The target was the ferredoxin subunit of a nitrite reductase and ring-hydroxylating dioxygenase from Pseudonocardiaceae, or possibly one domain of it: MRRGSVVVRQIGPDEILVETPERRVIAASECPHRKGRMRFGRVDPKRMSITCPLHYSTFDLLTGQQLSGPPCGPLRVSVAEHESPR

The starting binder was a nanobody of 122 residues: QVQLVESGGGSVQAGGSLRLSCAASGSDFIMGLMGWYRQAPGKQRELVAAIFSDRARNYADFVKGRFTISRDNAKNTVYLQMNSLKPEDTAVYYCKAVDDGPSDGDELDSYWGQGTQVTVSS

The site lay mostly on the target's strands, with residues numbered sequentially along each chain rather than by an antibody scheme. The binder's CDR2 met target Leu17, Arg24 and the stretch from Ser78 to Glu81. Its CDR3 ran along target Arg9 to Ile11 and reached Arg39 in a loop, while binder Tyr37 and Lys96 engaged target Glu15.

All structures and outcomes here came from computer prediction, not from measurement. Each variant was built on the best design so far and compared with it, and edits were carried forward only where stated.

## Variant 1: positions 56 and 107

Changing alanine 56 to valine in CDR2 and glutamate 107 to threonine in CDR3 had a negative predicted effect. Binder Ala56 had only grazed target Arg24 and Glu81, while Glu107 had packed against target Gln10. The variant could not be placed reliably on the target, and neither edit could be singled out.

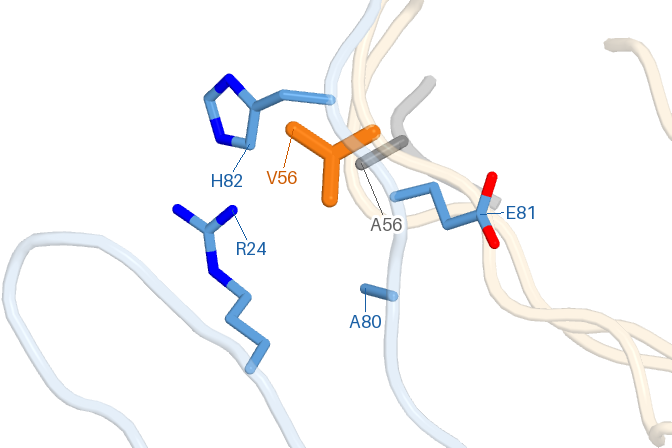
Alanine 56 to valine near target Arg24, Ala80, Glu81 and His82, with the old side chain gray, the new one orange and target residues blue. Only one of the repeated predictions is pictured each time, with dashes for its possible hydrogen bonds; the text goes by what most predictions agree on, which may be fewer bonds.

## Variant 2: position 58

With asparagine 58 changed to valine in CDR2, the binder was predicted to bind far more tightly. The asparagine had hydrogen-bonded to the backbone of target Ser78 and rested on Val79 and Ala80. Valine gave up that bond but packed against all three residues, and binder Tyr59 gained contact with target Glu81. This largely nonpolar patch probably suited a compact hydrophobic group better than an amide, which is costly to strip of water. The variant became the best design so far.

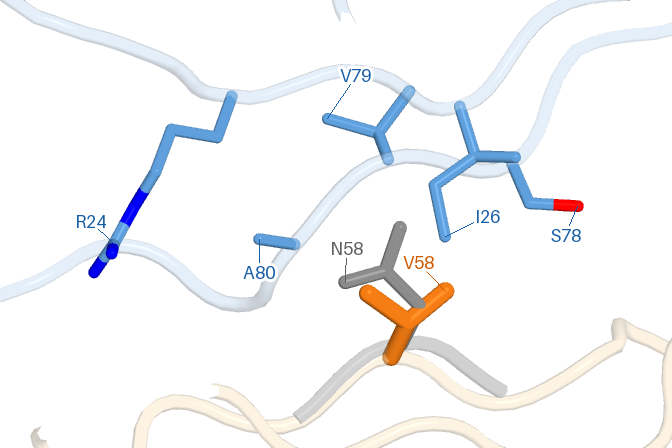
Asparagine 58 to valine beside target Ser78, Val79 and Ala80.

## Variant 3: position 107

Glutamate 107 to threonine, this time alone, left predicted affinity about the same. Threonine still packed against target Gln10 and added a hydrogen bond to Arg39. Binder Ala56 gained a backbone hydrogen bond to target Glu83, while binder Asp106 stopped packing against Arg39. The gains and loss may have offset each other, and the glutamate's charge appeared dispensable.

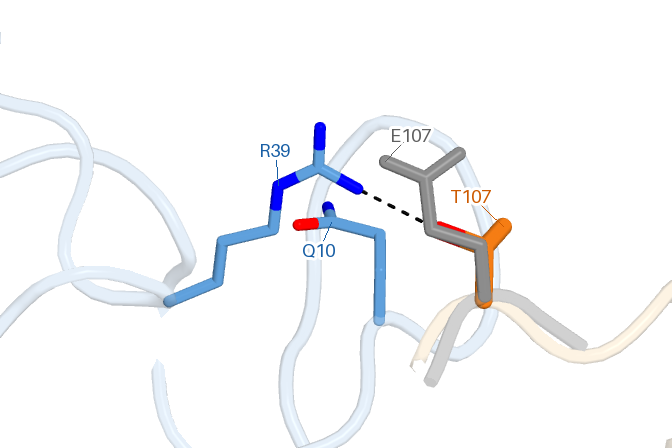
Glutamate 107 to threonine with target Gln10 and Arg39.

## Variant 4: position 98

Valine 98 to phenylalanine, in CDR3, was expected to reduce affinity. The ring packed against target Ile11 as valine had, but the binder shifted. Although binder Ala56 gained contact with target His82, binder Val58 left target Val79, Tyr59 left target Glu81, and Asp106 lost its backbone hydrogen bond to target Gln10. The extra bulk apparently disturbed the fit of both loops.

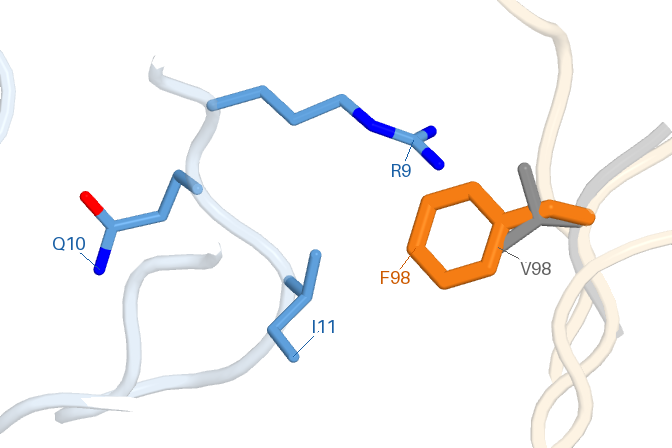
Valine 98 to phenylalanine near target Arg9, Gln10 and Ile11, with the old binder laid onto the new pose.

## Variant 5: positions 50 and 110

Alanine 50 to arginine in CDR2, together with serine 110 to threonine in CDR3, gave a binder predicted to bind far more weakly. Binder Ala50 had sat at the edge of target Ile26, and Ser110 had brushed target Ile11 and Gly12. No dependable complex emerged. A long, charged side chain may have fitted poorly beside Ile26, but the threonine could also have contributed.

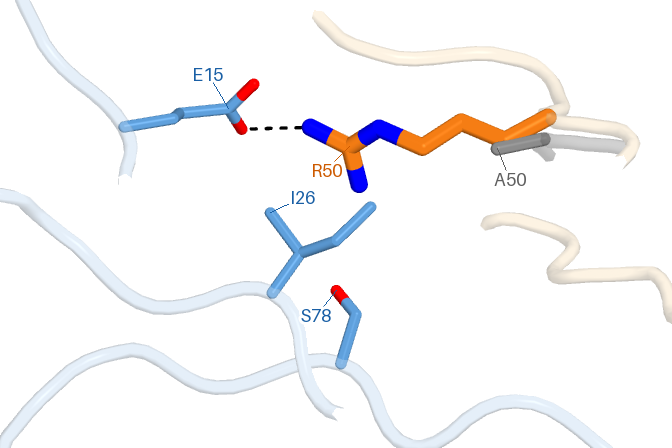
Alanine 50 to arginine with target Glu15, Ile26 and Ser78.

## Variant 6: positions 29 and 98

For phenylalanine 29 to serine in CDR1 with valine 98 to alanine, the predicted effect was negative. Neither residue at position 29 made lasting contact with the target. Alanine lost the valine's packing on target Ile11, which binder Leu108 now touched, and binder Asp106 lost its packing and salt bridge with target Arg39. Alanine was plausibly too short, though an indirect effect from CDR1 remained possible.

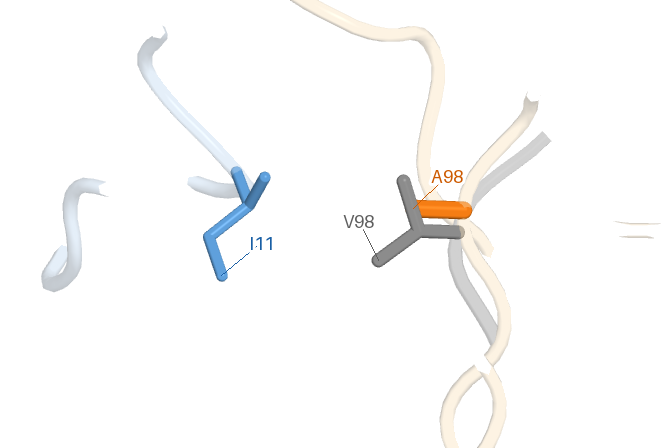
Valine 98 to alanine beside target Ile11.

## Variant 7: position 108

Replacing leucine 108 with phenylalanine in CDR3 was expected to lower affinity. Leucine had packed against target Arg9 and formed a backbone-to-backbone hydrogen bond with Gln10. Phenylalanine lost both and lay along target Gln10 to Pro13 instead, while binder Asp106 lost its own bond to Gln10 and its hold on Arg39. The new packing seemingly could not replace the backbone pairing with this strand.

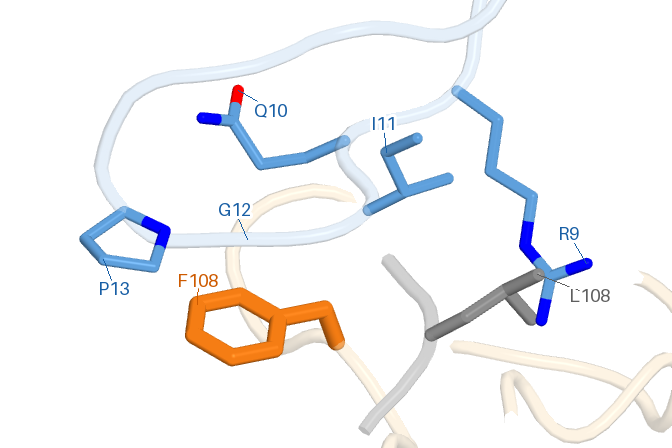
Leucine 108 to phenylalanine along target Arg9 to Pro13.

## Variant 8: positions 54 and 105

The variant combining aspartate 54 to serine in CDR2 and glycine 105 to glutamate in CDR3 was predicted to bind more weakly. Serine lost the aspartate's salt bridge with target Arg24 and found no stable replacement. Glutamate, like glycine, only skimmed target Arg9. The missing charge pair was the likelier cause, although the edits were not separated.

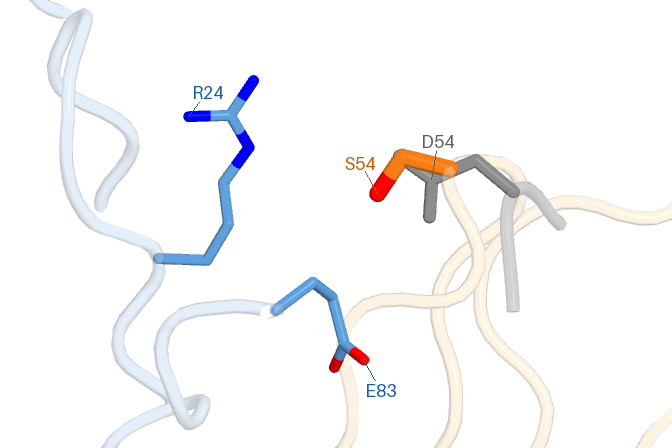
Aspartate 54 to serine near target Arg24 and Glu83.

## Variant 9: position 33

Leucine 33 to phenylalanine, in CDR1, had a negative predicted effect. Leucine had lightly touched target Ile11 and Ile26, whereas the ring packed against Ile26. Closer hydrophobic packing would ordinarily help, so the contacts did not explain this result.

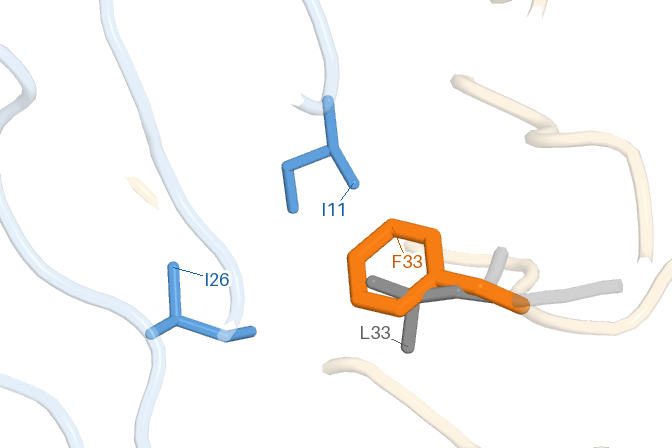
Leucine 33 to phenylalanine with target Ile11 and Ile26.

## Variant 10: positions 56 and 106

Alanine 56 to valine, paired with aspartate 106 to glycine in CDR3, was expected to enhance affinity. Valine packed against target Arg24 and Glu83, which alanine had scarcely reached. Glycine gave up the packing and salt bridge with target Arg39 but kept the backbone hydrogen bond to Gln10, and binder Leu108 gained packing on target Ile11.

Better filling in CDR2 or a more flexible CDR3 could have been responsible. Neither edit was tested alone, and Val56 had also been part of the unfavorable first variant. Both were carried forward in the new best design so far.

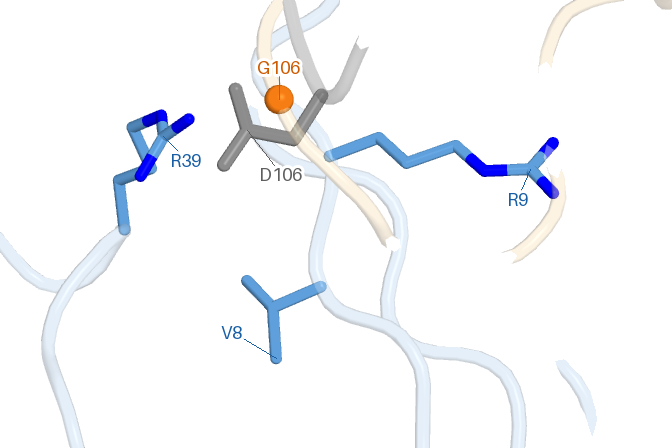
Aspartate 106 to glycine near target Val8, Arg9 and Arg39.

## Variant 11: positions 54 and 110

With aspartate 54 to asparagine and serine 110 to glycine, the predicted effect was strongly negative. The neutral amide removed a like-charge encounter with target Glu83 but also the salt bridge with Arg24, and glycine lost the serine's light contact with target Ile11 and Gly12. Binder Asp99 gained a backbone hydrogen bond to target Arg9. However, binder Val56 left Arg24, Tyr59 left target Glu81, and Lys96 lost its salt bridge with target Glu15. The result again suggested a need for charge at position 54, without clearing the glycine.

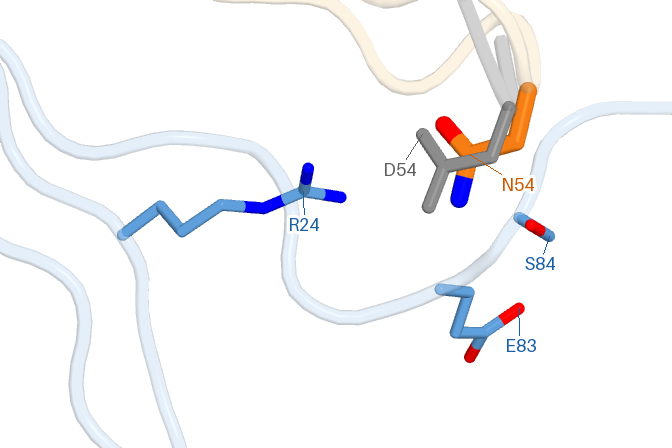
Aspartate 54 to asparagine with target Arg24, Glu83 and Ser84.

## Variant 12: position 105

Glycine 105 to proline was expected to reduce affinity sharply. Glycine had made only glancing contact with target Val7 to Arg9, yet the variant had no trustworthy binding pose. Proline restricts the backbone and lacks an amide hydrogen, so it may have distorted CDR3 just before the segment that paired with target Gln10.

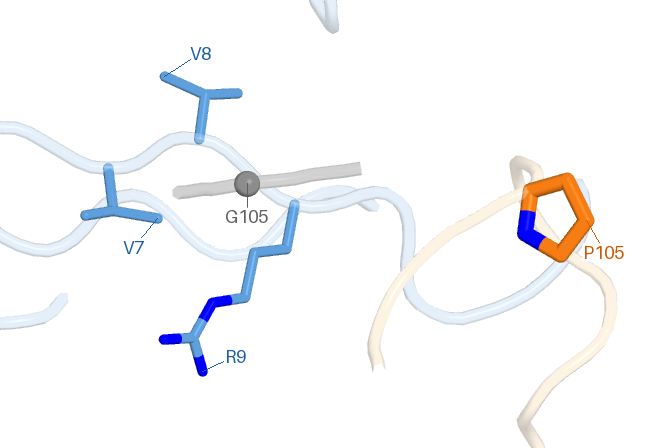
Glycine 105 to proline near target Val7, Val8 and Arg9, with the variant laid onto the earlier design's pose.

## Variant 13: positions 52 and 110

After phenylalanine 52 to tyrosine in CDR2 and serine 110 to isoleucine, the binder was predicted to bind much more weakly. Binder Phe52 had packed against target Leu17 and Arg24, and Ser110 had lain at the margin of target Ile11 and Gly12. The variant's placement was too uncertain to read contacts from. Either burying a hydroxyl or enlarging position 110 might have spoiled the fit.

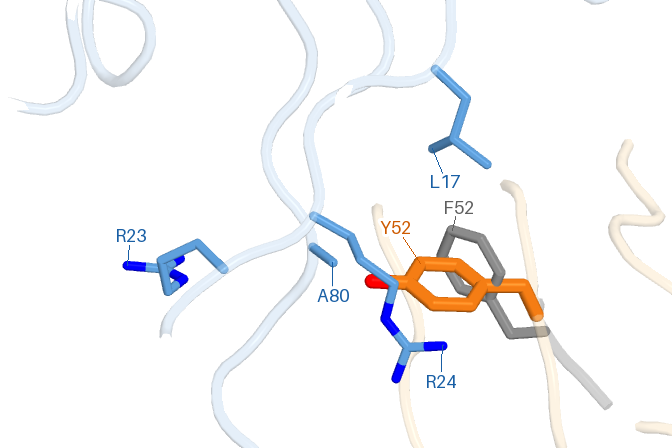
Phenylalanine 52 to tyrosine near target Leu17, Arg23, Arg24 and Ala80, with the variant laid onto the earlier design's pose.

## Variant 14: position 98

The predicted effect of valine 98 to isoleucine was negative. Isoleucine still packed against target Ile11, and binder Val58 gained contact with target Ile26, but binder Leu108 lost its packing on Ile11. Taken with the phenylalanine and alanine variants, this suggested that valine was large enough to reach Ile11 without crowding its neighbors.

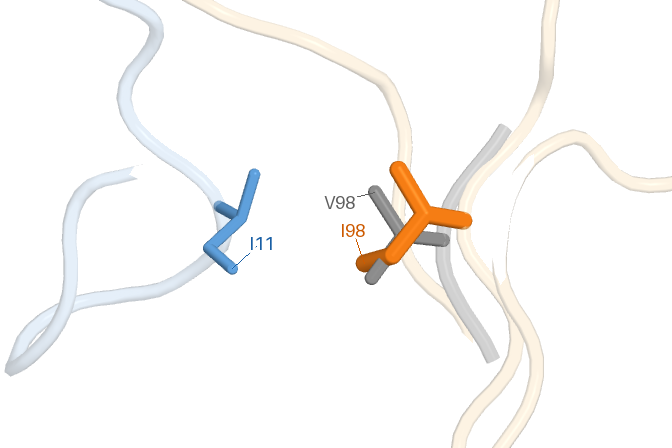
Valine 98 to isoleucine beside target Ile11.

## Variant 15: position 57

Changing arginine 57 to tyrosine in CDR2 was expected to reduce affinity greatly. Arginine had held target Glu81 through both a backbone-to-backbone hydrogen bond and a salt bridge. With tyrosine, no credible pose was found. Since tyrosine could in principle keep the backbone bond, the lost positive charge or the ring's shape was the probable cause.

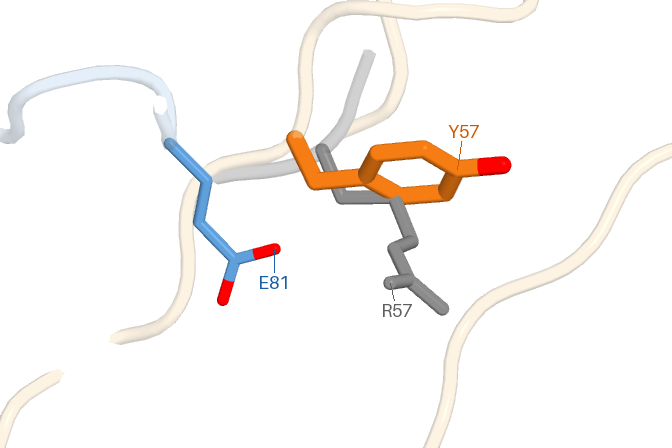
Arginine 57 to tyrosine beside target Glu81, with the variant laid onto the earlier design's pose.

## Variant 16: position 104

Aspartate 104 to isoleucine, in CDR3, made little difference to predicted affinity. Aspartate had only brushed target Val7, and isoleucine made no persistent contact. Such indifference to a large chemical change fitted a position outside the main interface.

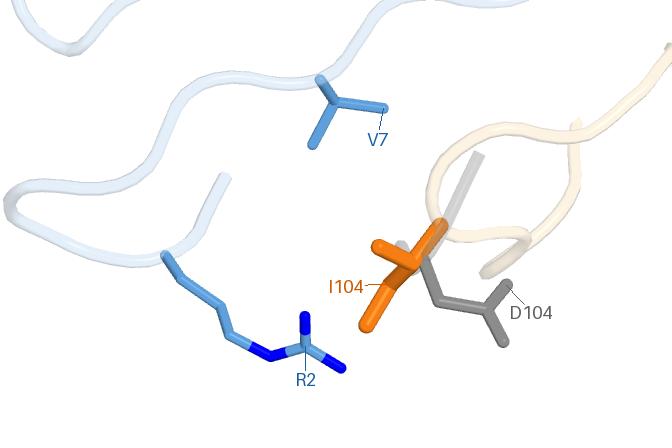
Aspartate 104 to isoleucine near target Arg2 and Val7.

## Variant 17: positions 103 and 106

Serine 103 to threonine and glycine 106 to leucine, both in CDR3, had a large negative predicted effect. Binder Ser103 had been at the fringe of target Val7, while Gly106 had paired its backbone with target Gln10. The variant could not be positioned with confidence. Aspartate had supported the same pairing, so glycine was not essential, but a bulky nonpolar group may have sat badly near target Arg9 and Arg39. The threonine's share was unknown.

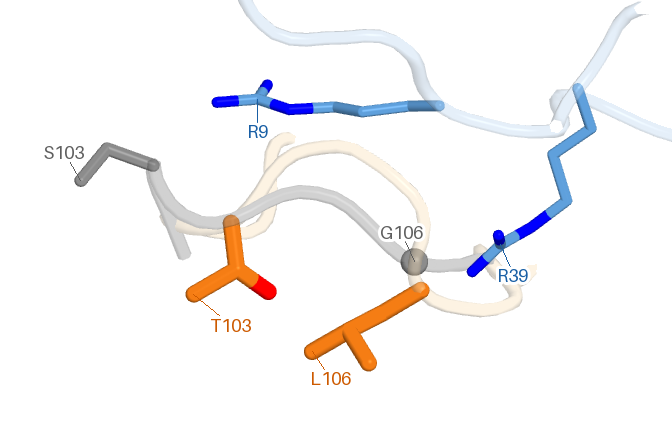
Glycine 106 to leucine and serine 103 to threonine, with target Arg9 and Arg39 drawn and the variant laid onto the earlier design's pose.

## Variant 18: positions 56 and 105

Valine 56 to leucine with glycine 105 to phenylalanine left predicted affinity essentially unchanged. Leucine stayed against target Arg24 and exchanged packing on Glu83 for Ala80. Phenylalanine replaced the glycine's faint contacts along target Val7 to Arg9 with a backbone hydrogen bond to Arg39. Unless opposing effects canceled, both positions tolerated more bulk, which pointed to backbone restriction as the trouble with proline.

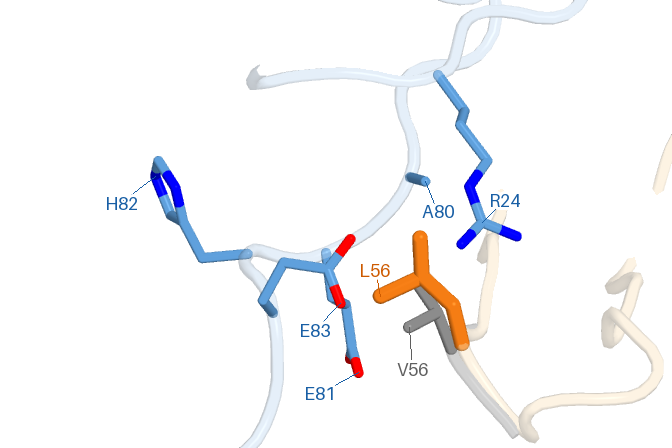
Valine 56 to leucine with target Arg24 and Ala80 to Glu83.

## The final design

Variant 10 was the best design overall, carrying asparagine 58 to valine, alanine 56 to valine and aspartate 106 to glycine: QVQLVESGGGSVQAGGSLRLSCAASGSDFIMGLMGWYRQAPGKQRELVAAIFSDRVRVYADFVKGRFTISRDNAKNTVYLQMNSLKPEDTAVYYCKAVDDGPSDGGELDSYWGQGTQVTVSS

It was predicted to bind far more tightly than the starting nanobody, with a confidently modelled interface.

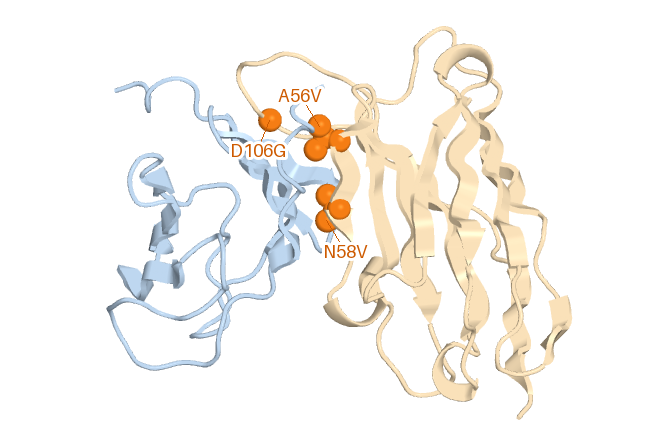
The whole final complex, with the target pale blue, the binder pale orange and the side chains that differ from the start as orange spheres.

## What the target wanted

In CDR2, the predictions most clearly favored a compact hydrophobic residue, binder Val58, against target Ser78 to Ala80. The preferred design also placed binder Phe52 on target Leu17 and Arg24, and an aliphatic residue at binder position 56 against Arg24. The predictions supported keeping opposite charges paired, with binder Arg57 at target Glu81 and, on less direct evidence, binder Asp54 at target Arg24. Binder Tyr37 and Lys96 held target Glu15 in both the starting and final designs but were never edited.

In CDR3, the predictions favored backbone pairing of binder Gly106 and Leu108 with target Gln10, and the moderate nonpolar side chains of binder Val98 and Leu108 against target Ile11. A salt bridge to target Arg39 was dispensable, and binder positions 104 and 107 each accepted a substitution.

The predictions argued against phenylalanine at binder positions 33, 98 and 108, isoleucine at 98, tyrosine at 57 and proline at 105. Binder Arg50, Tyr52, Ala98, Leu106 and replacements of Ser110 also warranted caution, though each was tested only alongside another edit.